Side-chain swaps in a minibinder against a bacterial P-II protein

The target is a bacterial nitrogen regulatory protein of the P-II family.

Target sequence: MKRKLLTVITEQALERQLVQCIKAAGAHGYTITEARGEGQRGVRNADFDQGANIRVEVVCEANVAQQISEELHRRYFRDFAMVLYLSDVEVLRPEKF

Starting minibinder: MIREFKIDDEVKVEVDEDTLELTVYLNGKIVIQANFKGGSRAGRIIMRIFLEIFRRFLREYRRRRRR

Backbone model:
């Protein structure tokens, strides 16, 4: 069964708002991981330790993914650094998504 | 001002030079949107992540097209 994977990479300050949008759209679940923005060539001093970015991943139906991405674009995209990425996935147990 | 870069007949990239928003289309559908918030630390980090995502997207697209 085909679903969408919506990946959002943005500033940690938006975590609460992202979760609210995801829940409001009816998504069944999500994963959040810390996304540190240091490259090996760009490593500097201890200031790199700021956890400034998060990666949020949602597997959901296409209409839910569209609703979330449109809301995030409308509300936050201008004011926060953000990547929104949609990809297709096949899930083995679609009743859970 | 929107600048448009067509990679080929299926993949297009648009850049809004005023907002620095970047949009990638595949067959007319948006698949990636990015705002790097020019000059910010968060924006530079997100630009590196976007570049990895975009390289992977193009590799997969070209692999599919060769078949």
């Amino acid at each position: 069964m085909k679903r969408k994977l919506l990946t959002v990479i943005t500033e940690q300050a938006l975590e609460r708002q992202l979760v609210q949008c995801i829940k409001a759209a009816g998504a069944h679940g999500y994963t959040i991981t810390e996304a540190r923005g240091e490259g090996q060539r760009g490593v500097r001093n201890a200031d790199f330790d700021q956890g400034a970015n998060i990666r949020v991943e949602v597997v959901c139906e296409a209409n839910v993914a569209q609703q979330i991405s449109e809301e995030l674009h409308r509300r936050y995209f201008r004011d926060f650094a953000m990547v929104l990425y949609l990809s297709d996935v096949e899930v083995l147990r679609p009743e859970k998504f | 001002m929107i600048r448009e870069f067509k990679i080929d007949d299926e993949v297009k990239v648009e850049v809004d030079e005023d907002t620095l928003e970047l949009t990638v289309y595949l067959n007319g559908k948006i698949v990636i949107q990015a705002n790097f918030k020019g000059g910010s630390r968060a924006g530079r980090i997100i630009m590196r992540i976007f570049l990895e995502i975009f390289r992977r997207f193009l590799r997969e697209y070209r692999r599919r097209r060769r078949r």

All structures and binding effects described here are computed predictions, and none were measured.

Trial 1. Judged against the starting design, Glu21→Leu with Ile46→Thr conferred diminished predicted binding. Binder Glu21 had rested against target Phe77, while Ile46, on the binder's helix, had covered target Ile9, Thr10, Asn53, Ala81, Met82 and Val83. The variant could not be placed reliably on the target. A small, polar threonine probably suited that largely nonpolar patch poorly, though either swap could have been responsible.

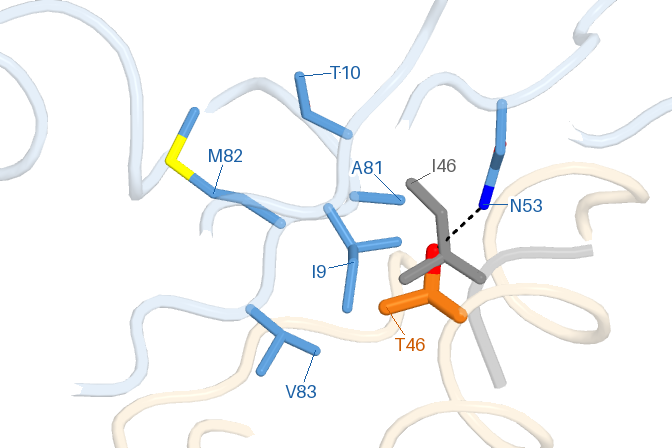
Ile46→Thr beside target Ile9, Ala81, Met82 and Val83, with the old side chain gray, the new one orange and target residues blue. Throughout, dashed lines are the polar contacts of just the one model drawn; the text counts only contacts that most of the models share.

Trial 2. The variant with Ile46→His and Arg48→Lys was predicted to bind far less tightly than the starting design. Again, no trustworthy binding arrangement emerged. Binder Arg48 had made no consistent target contact, and lysine kept its charge, so suspicion fell mainly on the polar histidine ring facing target Ile9 and Val83.

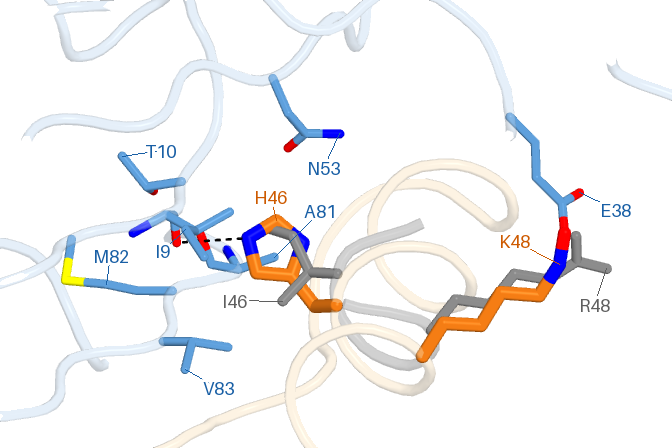
Ile46→His and Arg48→Lys, with target residues including Ile9, Asn53 and Val83.

Trial 3. Relative to the starting design, Gln33→Met with Ala42→Gln made the modelled interaction stronger, and this pair became the working design. On the binder's pairing strand, Met33 kept glutamine's contacts with target His73, Phe77 and Leu84, including the backbone hydrogen bond to Leu84. On the helix, Gln42 retained alanine's contact with target Glu11 and also reached Gly51, while binder Lys37 lost touch with target Asp79. Methionine plausibly suited its aromatic and aliphatic neighbours better than an amide had, but the longer reach at 42 may also have helped.

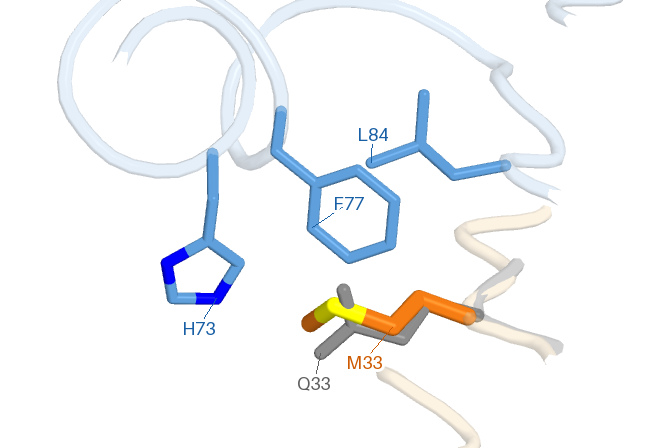
Gln33→Met with target His73, Phe77 and Leu84.

Trial 4. Following Ala34→Ile and Ile49→Leu, the binder was predicted to bind much more weakly, and the working design was kept. Ala34, on the pairing strand, had only grazed target Phe77, Met82 and Val83, and helix residue Ile49 had lain against target Ile9. The variant had no dependable placement. A branched side chain at 34 may have crowded the paired strands, although the altered shape at 49 could not be ruled out.

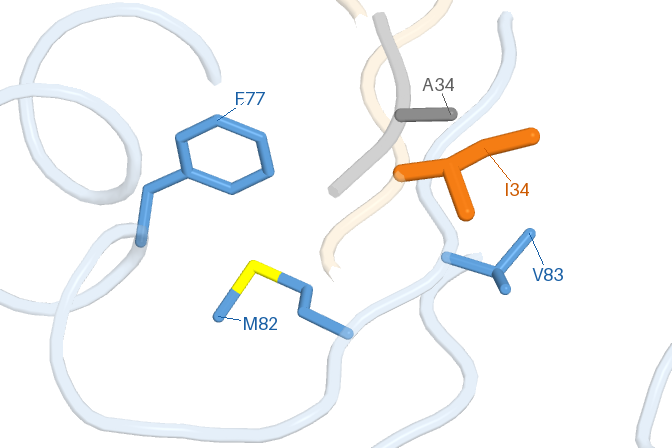
Ala34→Ile with target Phe77, Met82 and Val83.

Trial 5. Carrying Phe50→Leu, the binder bound far worse than the working design in the prediction. Phe50, on the helix, had just brushed target Val83, whereas Leu50 sat firmly against it and binder Ile46 gained contact with it too. These added contacts did not explain the drop. One possibility is that the larger ring had supported the binder's own core.

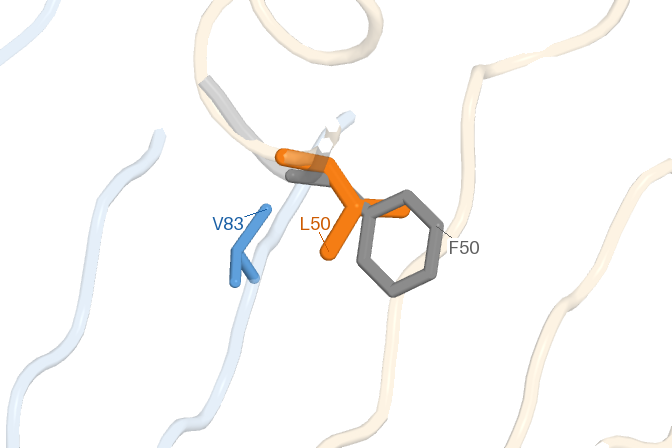
Phe50→Leu with target Val83.

Trial 6. Judged against the working design, Thr19→Leu with Ile46→Trp conferred diminished predicted binding. Leu19, in a binder loop, made a glancing contact with target Arg78 where threonine had made none. Ile46 had been touching target Ile9, Ala81 and Met82; tryptophan gave up Met82 but added Thr10, Asn53 and Val83. Binder Lys29 and Ile30 gained contacts on the target's helix, yet Lys37 lost its salt bridge to target Glu11 and its hold on Phe80 and Ala81. The bulky indole may have pushed that loop away, though its effect was not separated from that of Leu19.

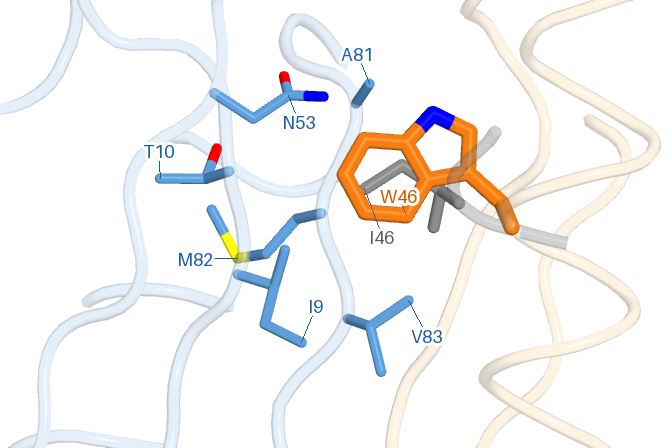
Ile46→Trp with target Ile9, Thr10, Asn53, Ala81, Met82 and Val83.

Trial 7. The Ile32→Phe variant was expected to bind less tightly than the working design. Isoleucine, on the pairing strand, had leaned on target Tyr85, and phenylalanine touched both Tyr85 and Val83. Binder Lys29, Ile30 and Met33 also picked up contacts with target Gln66, His73 and Leu72, respectively. The contacts gave no reason for the loss; perhaps the strand was better served by a compact, β-branched residue.

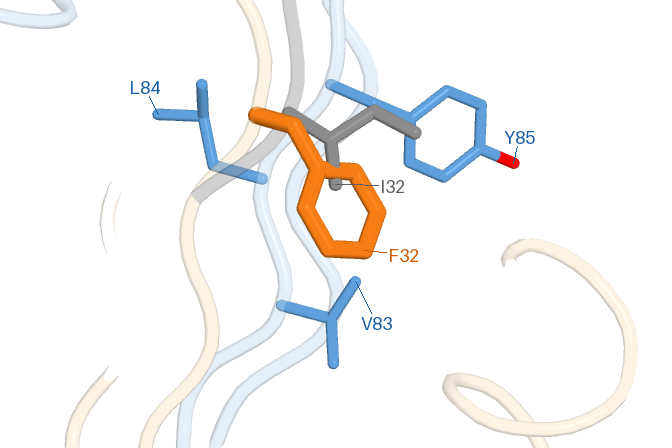
Ile32→Phe with target Val83, Leu84 and Tyr85.

Trial 8. Relative to the working design, Lys37→Pro with Arg48→Phe made the predicted interaction weaker. In the binder's loop, proline kept lysine's contacts with target Phe80 and Ala81 but could not replace its salt bridge to Glu11. Position 48 stayed clear of the target. Binder Gln42 gained hydrogen bonds to target Asn53 and the Ala52 backbone, and Phe50 settled onto Val83, while Ile46 lost Ile9. The missing charge pair or a stiffer loop may have outweighed the gains, but neither swap was tested alone.

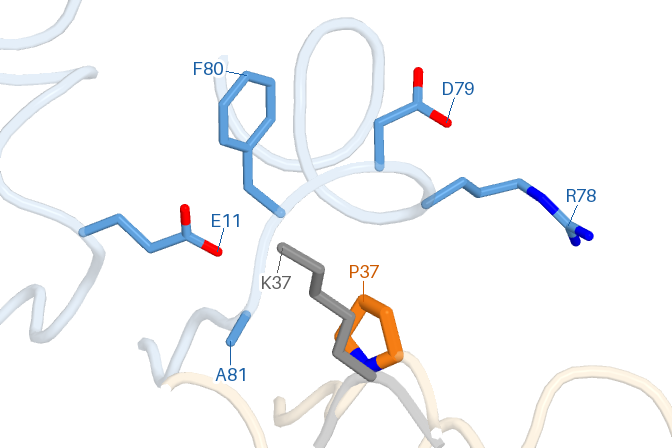
Lys37→Pro with target Glu11, Phe80 and Ala81.

Trial 9. Following Ile46→Phe, the binder was predicted to bind more strongly, and the swap joined the working design. Phenylalanine kept isoleucine's contacts with target Ile9, Ala81 and Met82 and added Thr10, Asn53 and Val83. The binder also shifted, bringing Lys29 against target Gln66 and Ile30 against His73, with a hydrogen bond between the Ile30 backbone and Gln66. Because this swap came alone, the credit was its own. A single nonpolar ring seemed to fill the patch well, without the polarity of threonine and histidine or the extra bulk of tryptophan.

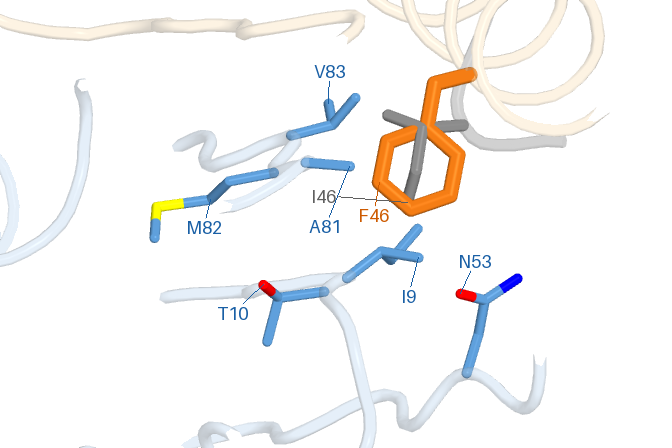
Ile46→Phe with target Ile9, Thr10, Asn53, Ala81, Met82 and Val83.

Trial 10. Carrying Asn35→Ser, the binder bound much like the working design in the model, so asparagine stayed. Asn35, on the pairing strand, had hydrogen-bonded to the backbone of target Phe77 and Arg78; serine bonded to that of Phe77 and Phe80. Both lay against Phe77 and paired backbone to backbone with Met82. Elsewhere, contacts with target Gln66 and Arg78 were traded for others with Ser69, His73 and Val83. Either small polar side chain apparently could satisfy the backbone where the target's helix ends.

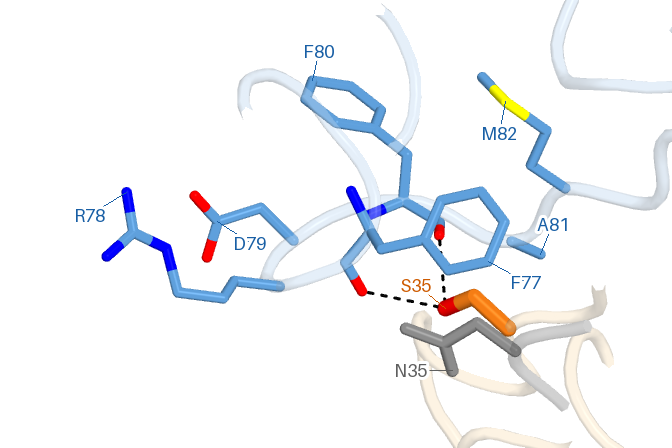
Asn35→Ser with target Phe77, Arg78, Phe80 and Met82.

Trial 11. Judged against the working design, Arg64→Gln conferred essentially no change in predicted binding and was not kept. Arg64, near the end of the binder's helix, had formed a salt bridge with target Asp88, whereas glutamine made no lasting contact. That peripheral charge pair probably contributed little, as is common when water can compete for both partners.

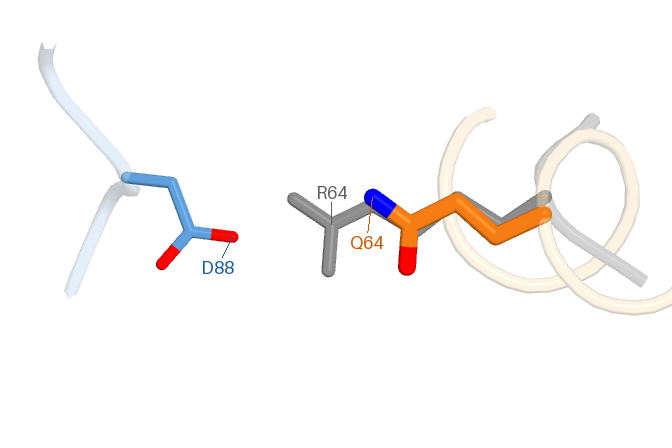
Arg64→Gln with target Asp88.

Trial 12. The Ile30→Ser variant was predicted to bind less tightly than the working design. Ile30, early in the pairing strand, had rested on target His73 and hydrogen-bonded through its backbone to Gln66. Serine did neither and only skimmed Leu86. Binder Glu21, Lys29 and Met33 also lost contacts with target Arg78, Gln66 and Leu72, respectively. A sizeable nonpolar side chain here seemed to hold the strand against the target's helix.

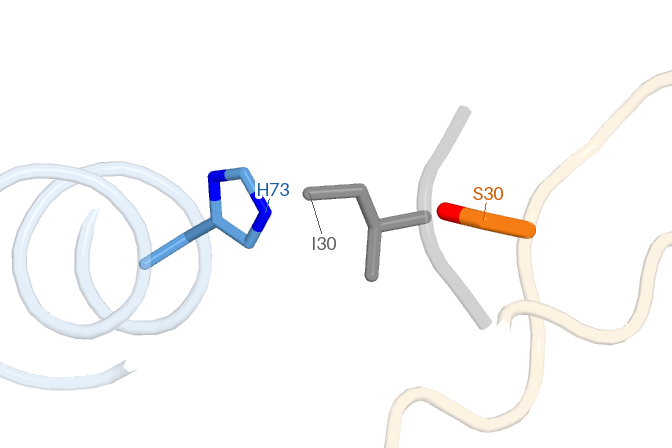
Ile30→Ser with target His73.

Trial 13. Relative to the working design, Met33→Leu with Ile53→Val made the computed interaction stronger, and both swaps were carried forward. Leu33 let go of target Leu72 but kept His73, Phe77 and Leu84, along with the backbone pairing. Val53, on the binder's helix, met target Tyr85 as isoleucine had. Binder Ile30 gained target Glu70, while Ile32 lost Tyr85. The contacts did not clearly account for the improvement; less flexible leucine or smaller valine may have fitted more comfortably.

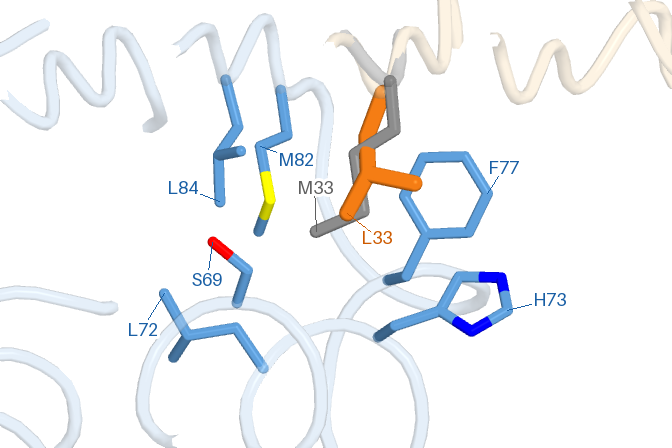
Met33→Leu with target Leu72, His73, Phe77 and Leu84.

Trial 14. Following Ala34→Gly and Ile45→Glu, the binder was expected to bind about as strongly as before, and neither swap was adopted. Glycine kept alanine's faint contacts with target Phe77 and Met82 but not Val83. Helix residue Ile45 had brushed target Asp47 and Asp49, and glutamate stayed away, as like charges tend to. Binder Ile32 regained target Tyr85, Lys37 hydrogen-bonded to the Arg78 backbone, and Gln42 lost Ala81. Neither original side chain appeared to carry much of the interface.

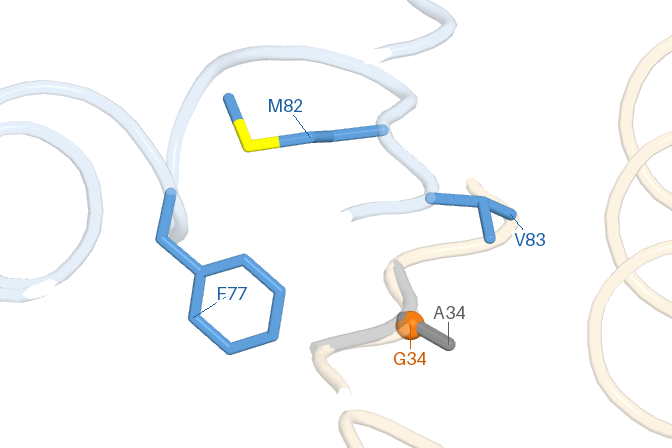
Ala34→Gly with target Phe77, Met82 and Val83.

Trial 15. Carrying Asn35→Gly and Ile45→Glu, the binder was predicted to bind far worse than the working design. No credible placement remained to preserve Asn35's hydrogen bonds to the backbone of target Phe77 and Met82. Since Glu45 had been tolerated in trial 14, Gly35 was the likelier cause. Unlike serine, glycine offers no side-chain hydrogen bond, and it also tends to loosen a strand.

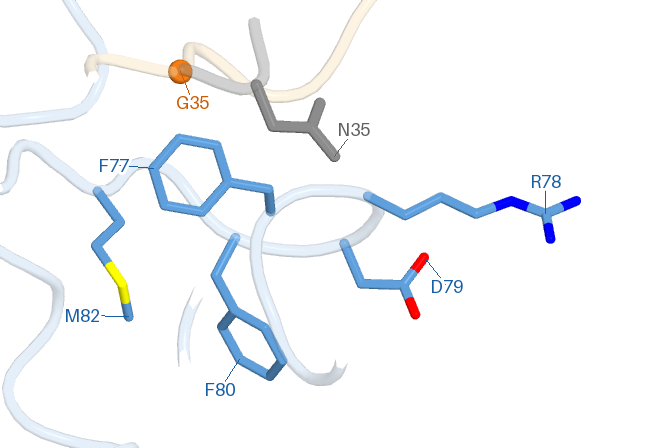
Asn35→Gly with target Phe77, Arg78, Phe80 and Met82.

Trial 16. Judged against the working design, Ala34→Gly with Asn35→Gly conferred greatly diminished predicted binding. The binder moved, and neither glycine stayed in contact with the target, so the pairing with Met82 and the hydrogen bond to Phe77 disappeared. Binder Glu21 also lost target Arg78, and Lys29 and Ile30 lost Gln66. Gly34 had been tolerated earlier, which again pointed to position 35, though adjacent glycines may have made the strand especially floppy.

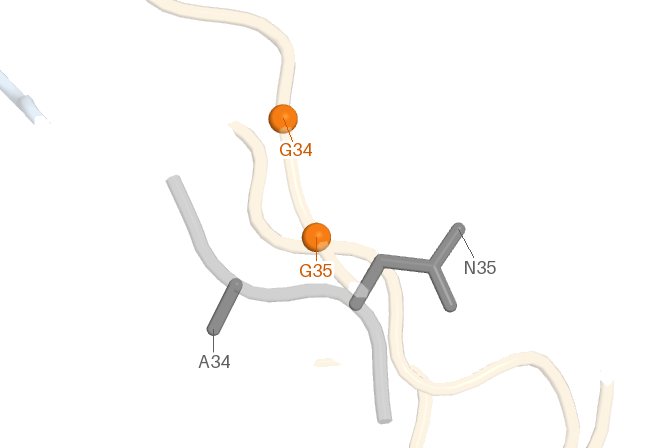
Ala34→Gly and Asn35→Gly, with the old binder laid onto the new pose and no target residue near enough to draw.

The best design overall came from trial 13. It differed from the start by Gln33→Leu, Ala42→Gln, Ile46→Phe and Ile53→Val, and was predicted to bind far better, with a confidently modelled interface.

Final minibinder: MIREFKIDDEVKVEVDEDTLELTVYLNGKIVILANFKGGSRQGRIFMRIFLEVFRRFLREYRRRRRR

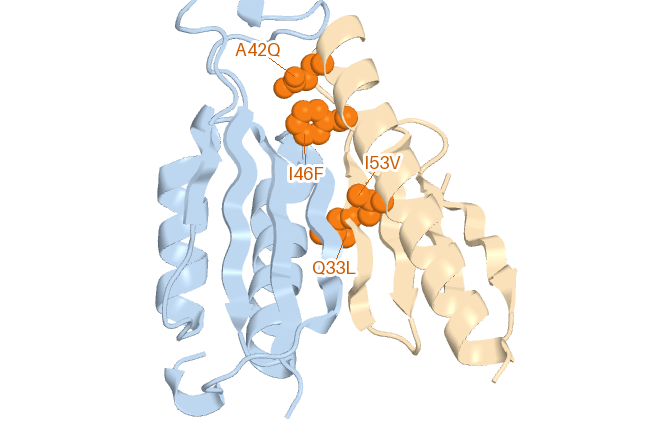
The whole final complex, with the target pale blue, the binder pale orange and side chains that differ from the start as orange spheres.

For this target, the predictions favored a binder strand paired edge to edge with the target's, through backbone hydrogen bonds from binder positions 31, 33 and 35 to target Leu86, Leu84 and Met82. Along that strand, they favored isoleucine at 30 against target His73, a nonpolar side chain such as leucine at 33 against His73, Phe77 and Leu84, and asparagine or serine at 35 to bond with the Phe77 backbone. On the binder's helix, they favored phenylalanine at 46 over target Ile9, Ala81, Met82 and Val83, with phenylalanine retained at 50. The best design also had Gln42 near target Ala81, Ile49 on Ile9 and Val83, and Val53 on Tyr85, though none was tested alone.

The predictions argued most directly against serine at binder position 30, phenylalanine at 32 and leucine at 50. Paired swaps also counted against glycine at 35 and, less firmly, isoleucine at 34, proline at 37, and polar or oversized residues at 46. The salt bridge to target Asp88 looked dispensable, and extra contacts alone did not reliably improve predicted binding.